# Substitutions in a minibinder against a Desulfosporinus helix-turn-helix protein

The target was a helix-turn-helix protein from Desulfosporinus, possibly a single domain of it.

Target sequence: MSNNIQEVAGKNIRLFRQTRGLTQEKLAELVNVSSSYIGYLERGLRAPSLDLLARIGTALEVEPTVLLYTASEDSDPTLKKLNALLAGKNSKSINFLYEVAMAYFVSTSESA

Starting binder: SNEVEEVIYRFLEEVAKVYGISEEEFRRIYSNMVNVAKGADEEQKQLLIEVLEILIEKLKEEQ

This is the structural model for those sequences.
């Protein structure tokens, strides 16, 4: 497990930027920094401020916390599909899924 | 619509094949999940369906 959150953020910024079809230059334009600075961020050579991370999240249409999530690229393929599906969903939708999951798990352990 | 209830049912069928839950457990879990899903709006129902379809695919691979 990576113990450098700066590197984790950089990998996720690159992953989501590429998934959205954006160049480093285009992302830099959207968040008002230089394209070389985006390059430094993606390689884990700079730490983004919380404000910059939020603006990057908005530009990539994901919550900023997703950019700090450490699930690796070699994680379970099903977990990868779920993460991609849930990225960018609002808290109300995620909480609904949590409640359904809890209905499943509580039913198996309840009762008595 | 019944689409979300059908997918919940199919999900639990695959759970039963992999983990061997009893008929009583199946009905209890099904009822509880359906009760939570009844209040969902269409976006939430569609999201749940997509999540469950991914899980169904995974469970079938384990058989």
């Amino acid at each position: 497990m990576s113990n450098n959150i700066q590197e984790v953020a950089g990998k996720n910024i690159r992953l989501f930027r590429q998934t959205r079809g954006l160049t480093q230059e285009k992302l830099a334009e959207l968040v008002n920094v230089s394209s070389s600075y985006i390059g430094y961020l993606e390689r884990g050579l700079r730490a983004p401020s919380l404000d910059l991370l939020a603006r990057i999240g908005t530009a990539l249409e994901v919550e900023p916390t997703v950019l700090l999530y450490t699930a690796s690229e070699d994680s379970d393929p099903t977990l990868k599909k779920l993460n991609a599906l849930l990225a960018g969903k609002n808290s109300k939708s995620i909480n609904f899924l949590y409640e359904v999951a809890m209905a499943y798990f509580v039913s198996t352990s309840e009762s008595a | 619509s019944n689409e979300v209830e059908e997918v919940i049912y199919r999900f639990l069928e695959e759970v039963a094949k992999v983990y061997g839950i009893s008929e009583e457990e199946f009905r209890r879990i099904y009822s509880n999940m359906v009760n939570v899903a009844k209040g969902a709006d269409e976006e939430q129902k569609q999201l749940l369906i997509e999540v469950l379809e991914i899980l169904i695919e995974k469970l079938k691979e384990e058989q």

All the structures and binding outcomes described here came from a predictive model, and none was measured.

## 1. E50K

We began on the binder's third helix with E50K, and predicted affinity stayed about the same. Lysine lay against the target's L85, just as glutamate had. Reversing the charge mattered little, perhaps because both side chains offer a hydrocarbon stem to that leucine. The starting design remained the incumbent, our best so far.

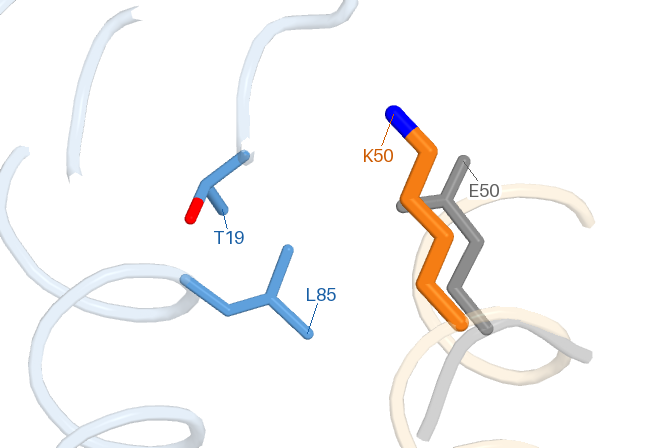
E50K beside target T19 and L85, with the old side chain gray, the new one orange and target residues blue. Here and below, any dashes link polar atoms that lie close in one sampled model; a bond that most other predictions lack is treated as absent in the text.

## 2. A40L+Q44F

With A40L+Q44F, the design was predicted to bind worse and was dropped. Binder A40, in a loop, and Q44, on the third helix, had both rested against the target's F96. Bulkier replacements may have crowded that ring, but the model could not place the variant reliably, and neither substitution was tested alone.

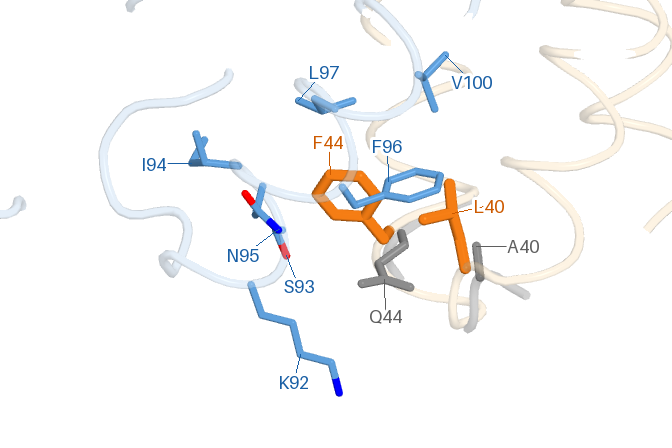
A40L+Q44F overlaid on the incumbent's pose, near target residues including S93, F96 and L97.

## 3. K58R

K58R, toward the end of the third helix, strengthened the modelled interaction. Lysine had formed a salt bridge with the target's D76 and leaned on T78. Arginine preserved both and added a hydrogen bond to T78, plausibly because its broad guanidinium group can serve neighboring partners at once. This became the incumbent.

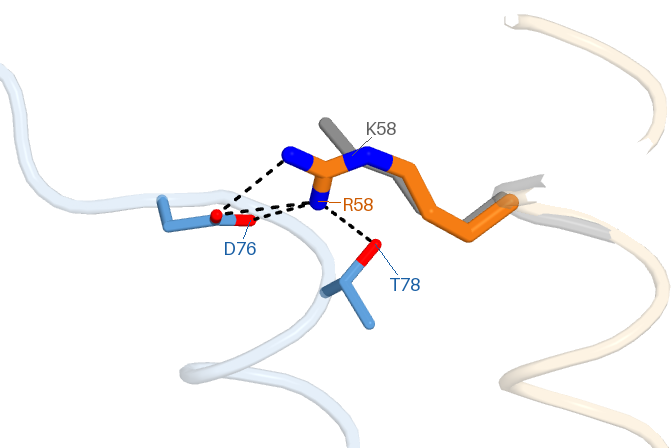
K58R with target D76 and T78.

## 4. L47M

Next came L47M, which made the design less likely to bind, by the model. On the third helix, leucine had nestled among the target's L85, L86, K89 and L97. A branched side chain may fill that site better than flexible methionine, though the variant's pose was too uncertain to tell. We kept leucine.

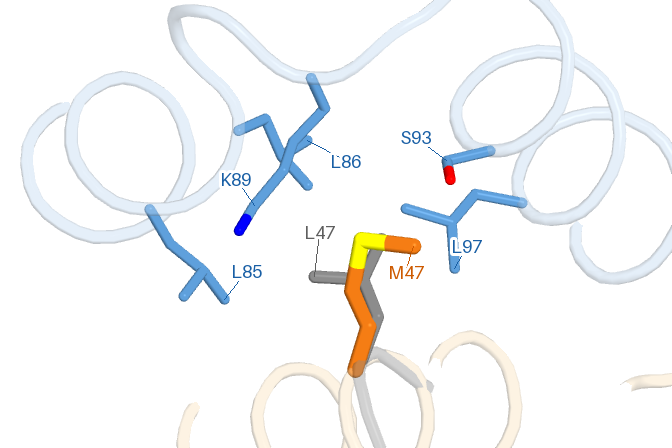
L47M among target L85, L86, K89, S93 and L97.

## 5. L12N

Predicted affinity decreased with L12N, on the first helix. Leucine had pressed against the target's Y104, whereas the polar asparagine only grazed it, suggesting that the ring needed nonpolar cover here. Elsewhere, binder M33 traded target A103 for V100, and binder V51 lost target L82. The incumbent stood.

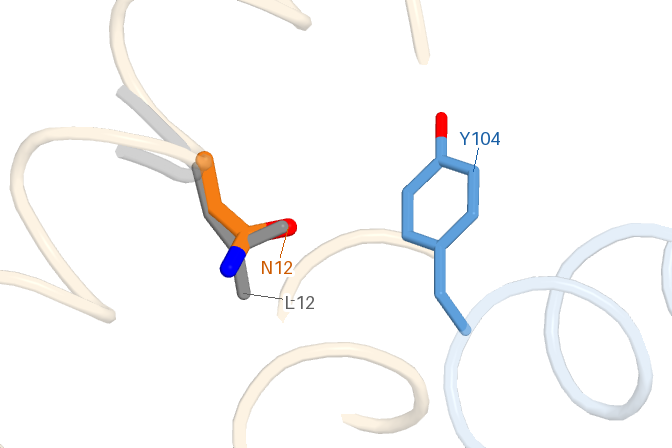
L12N beside target Y104.

## 6. V15S+E25K

The pair V15S+E25K ranked higher and became the incumbent. On the first helix, valine's nonpolar contact with the target's Y104 gave way to a hydrogen bond from serine. On the second, glutamate had made no lasting contact, and lysine just brushed target T108. Binder V36 also reached target F96. The hydrogen bond is an attractive explanation, but this step could not separate the substitutions.

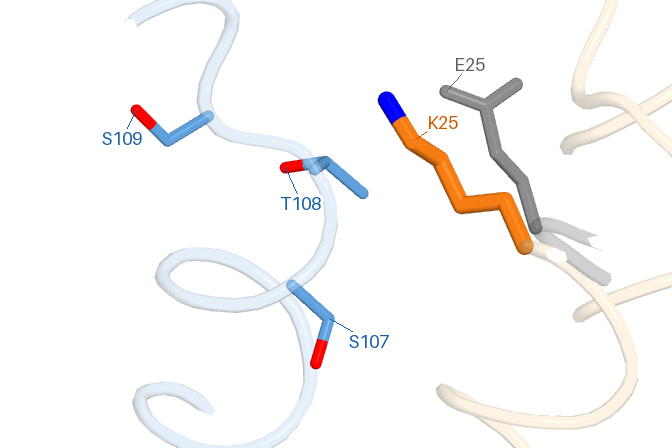
E25K near target S107, T108 and S109.

## 7. L48I

L48I was predicted to bind far worse. Leucine, on the third helix, had touched the target's F96, L97 and V100; isoleucine no longer reached L97. Binder L47 also lost target K89 and L97, and binder E57 lost its salt bridge to target K81, although binder N32 gained target A103. These side chains are isomers, so shape was the likely problem: moving the branch toward the backbone seemed to unsettle the helix's fit. Leucine stayed.

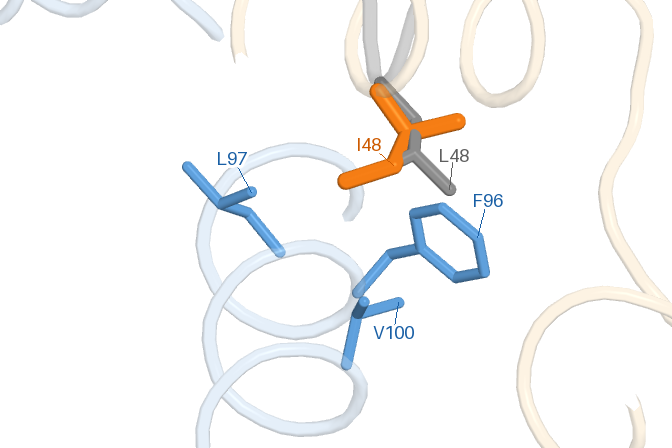
L48I against target F96, L97 and V100.

## 8. R28I

After R28I, on the second helix, the ranking hardly moved. Arginine had formed a salt bridge with the target's E110 in the starting design, but in the incumbent it only skimmed target S107. Isoleucine made no persistent contact, so apparently there was little to lose. The substitution was not adopted.

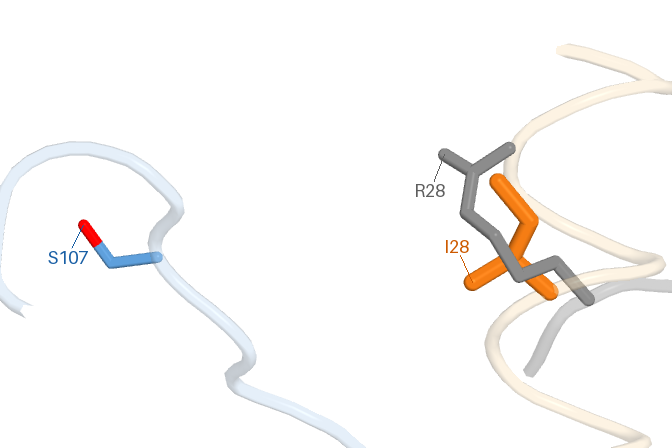
R28I near target S107.

## 9. E50Q

E50Q left predicted affinity essentially unchanged, and we retained glutamate. Glutamine made the same contact with the target's L85. Negative, positive and neutral side chains had now performed alike here, suggesting that this contact was indifferent to charge.

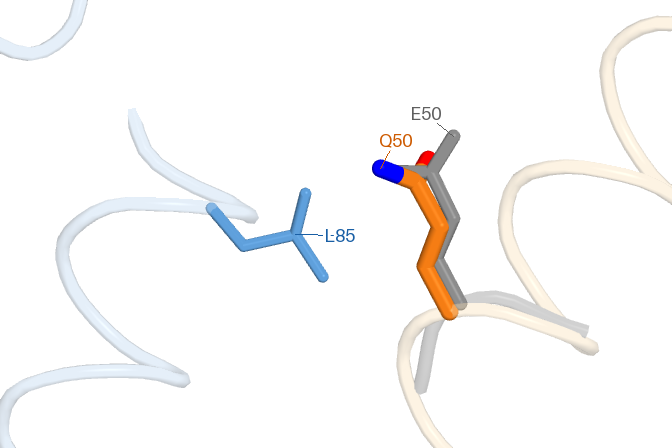
E50Q beside target L85.

## 10. R58N

The modelled interaction got weaker with R58N. Asparagine still touched and hydrogen-bonded to the target's T78, but this short, neutral side chain could not form the salt bridge to D76. The bridge from binder E57 to target K81 disappeared too. Read alongside step 3, this suggested that arginine's value lay in combining charge with hydrogen bonding, and it stayed.

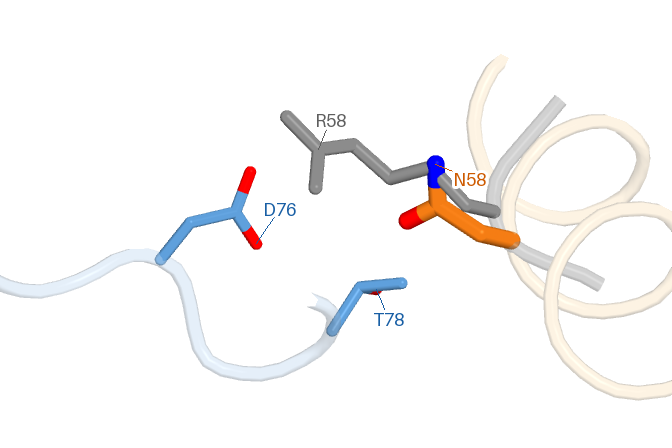
R58N with target D76 and T78.

## 11. I29D+I54L

I29D+I54L ranked far lower and was discarded. On the second helix, I29 had lain against the target's Y104, S107 and T108. Aspartate kept Y104 and hydrogen-bonded to S107, but lost T108. On the third helix, L54 retained isoleucine's contacts with target K81 and L82 and added T78. Meanwhile, binder N32 lost its hydrogen bond to target S107, and the E57 salt bridge broke. Burying a charge beside Y104 may have been costly, but either substitution could have contributed.

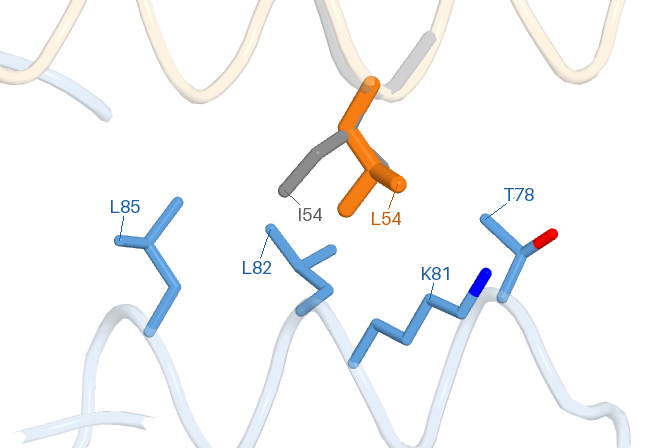
I54L among target T78, K81, L82 and L85.

## 12. S15G+L48M

With S15G+L48M, the design was far less likely to bind, by the model, and the incumbent remained. Glycine gave up the hydrogen bond to the target's Y104 and may also have loosened the first helix. Methionine held target F96 and V100 but missed L97, while binder L47 lost target L86 and K89. The loss of L97 echoed step 7, although the pairing left the blame unassigned.

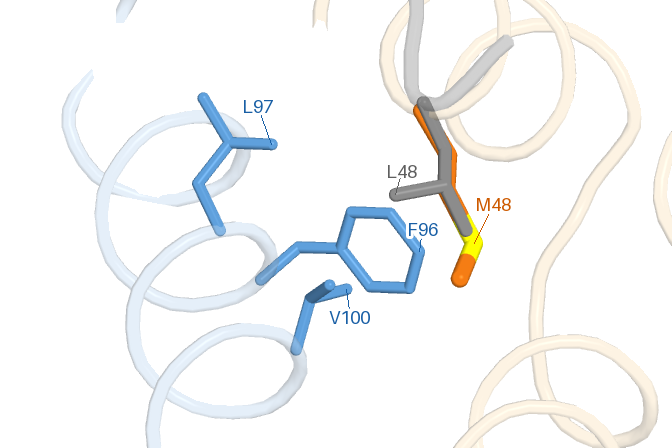
L48M against target F96, L97 and V100.

## 13. L55I

L55I made no appreciable difference to predicted binding, so leucine was kept. This third-helix residue had only lightly touched the target's T78 and L82, and isoleucine drifted out of contact. The same exchange had been very costly at position 48; here it was presumably tolerated because the position was peripheral.

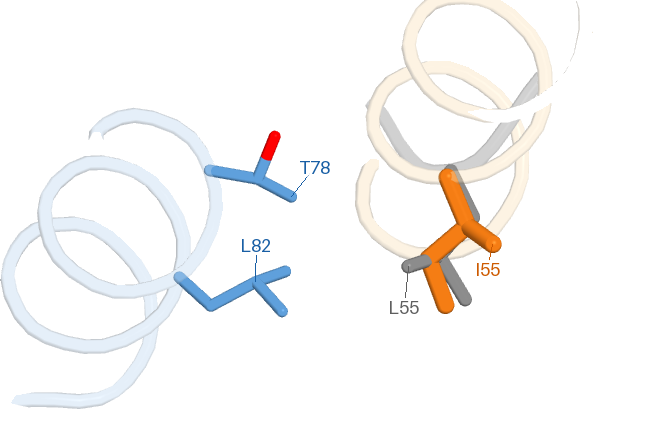
L55I near target T78 and L82.

## 14. I29M+Q44Y

Predicted affinity decreased for I29M+Q44Y, and neither substitution was carried forward. Methionine preserved isoleucine's contacts with the target's Y104, S107 and T108. Tyrosine kept glutamine's contact with target F96 and extended to K92 and S93. The contacts therefore did not explain the decline. Both variants with an aromatic residue at position 44 had ranked lower, but each carried another substitution.

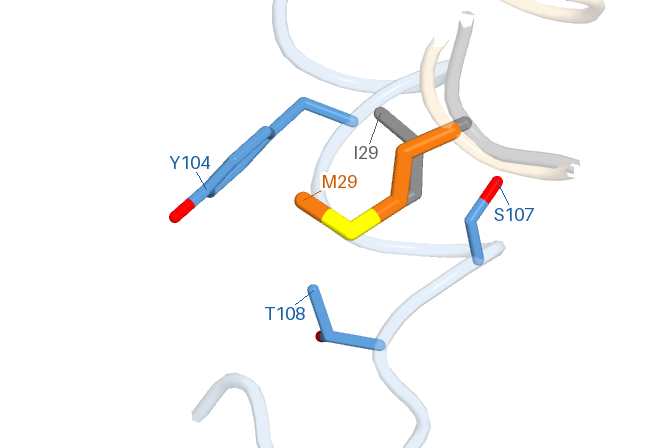
I29M against target Y104, S107 and T108.

## 15. I29A

I29A was predicted to bind better and became the incumbent. Alanine gave up isoleucine's contact with the target's Y104 and scarcely reached S107 and T108. However, the binder's loop residue I21 now met Y104 and T108, and binder S15 settled against Y104. Removing bulk apparently let these neighbors close in, something the larger aspartate and methionine may not have allowed.

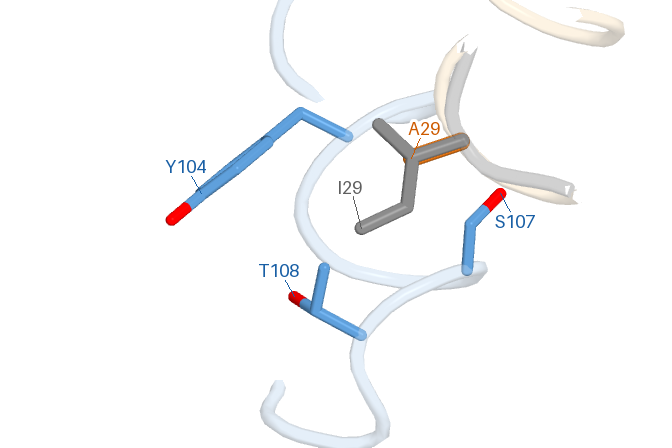
I29A near target Y104, S107 and T108.

## 16. I21L+E50Q

I21L+E50Q ranked about level with the incumbent and was not adopted. In the loop, leucine kept the target's T108 but lost Y104, while Q50 again lay against target L85. Since E50Q alone had been neutral earlier, position 21 seemed to tolerate either isomer.

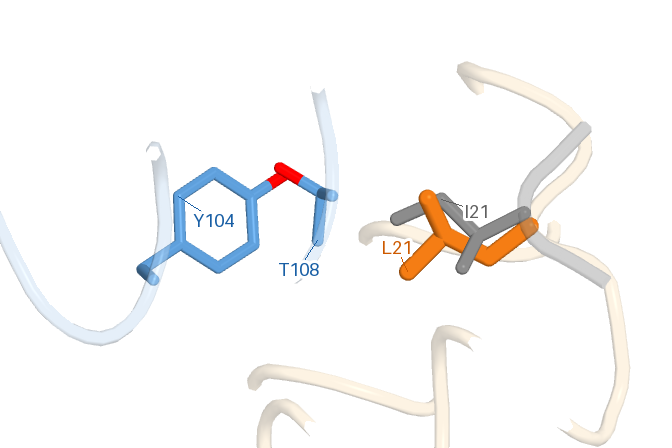
I21L beside target Y104 and T108.

## What the predictions favor

The best design came from step 15 and carried V15S+E25K+I29A+K58R. It ranked far higher than the start, with a confidently modelled interface.

Final binder: SNEVEEVIYRFLEESAKVYGISEEKFRRAYSNMVNVAKGADEEQKQLLIEVLEILIERLKEEQ

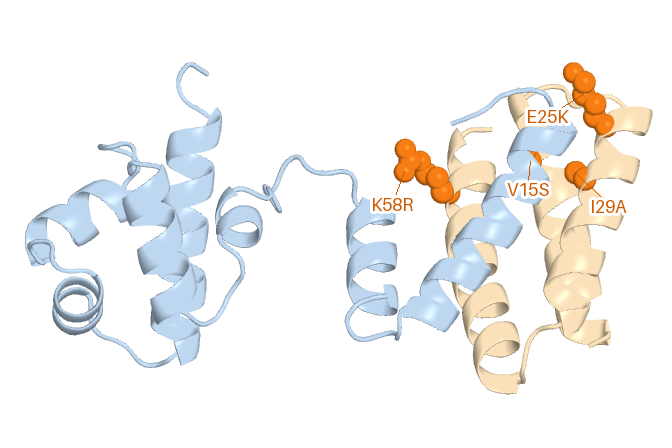
The final complex, with the target pale blue, the binder pale orange and side chains that differ from the start as orange spheres.

The predictions favored a closely fitted hydrophobic center. Leucines at binder positions 47 and 48 covered the target's L85, L86, F96, L97 and V100, flanked by binder M33, V36, V51 and I54, whose roles were not tested individually.

Around the target's Y104, the model favored nonpolar L12 and a small alanine at binder position 29. Serine at 15 supplied a hydrogen bond, though its benefit was seen only together with K25, and binder N32 hydrogen-bonded to target S107. At the other end, arginine at binder position 58 was preferred for engaging both D76 and T78 on the target. Binder positions 21, 28, 50 and 55 tolerated the substitutions tried.

The predictions argued against methionine at binder position 47, isoleucine at 48, and asparagine at 12 or 58. More tentatively, from paired substitutions, they discouraged glycine at 15, aspartate or methionine at 29, methionine at 48, and added bulk at 40 and 44 beside the target's F96.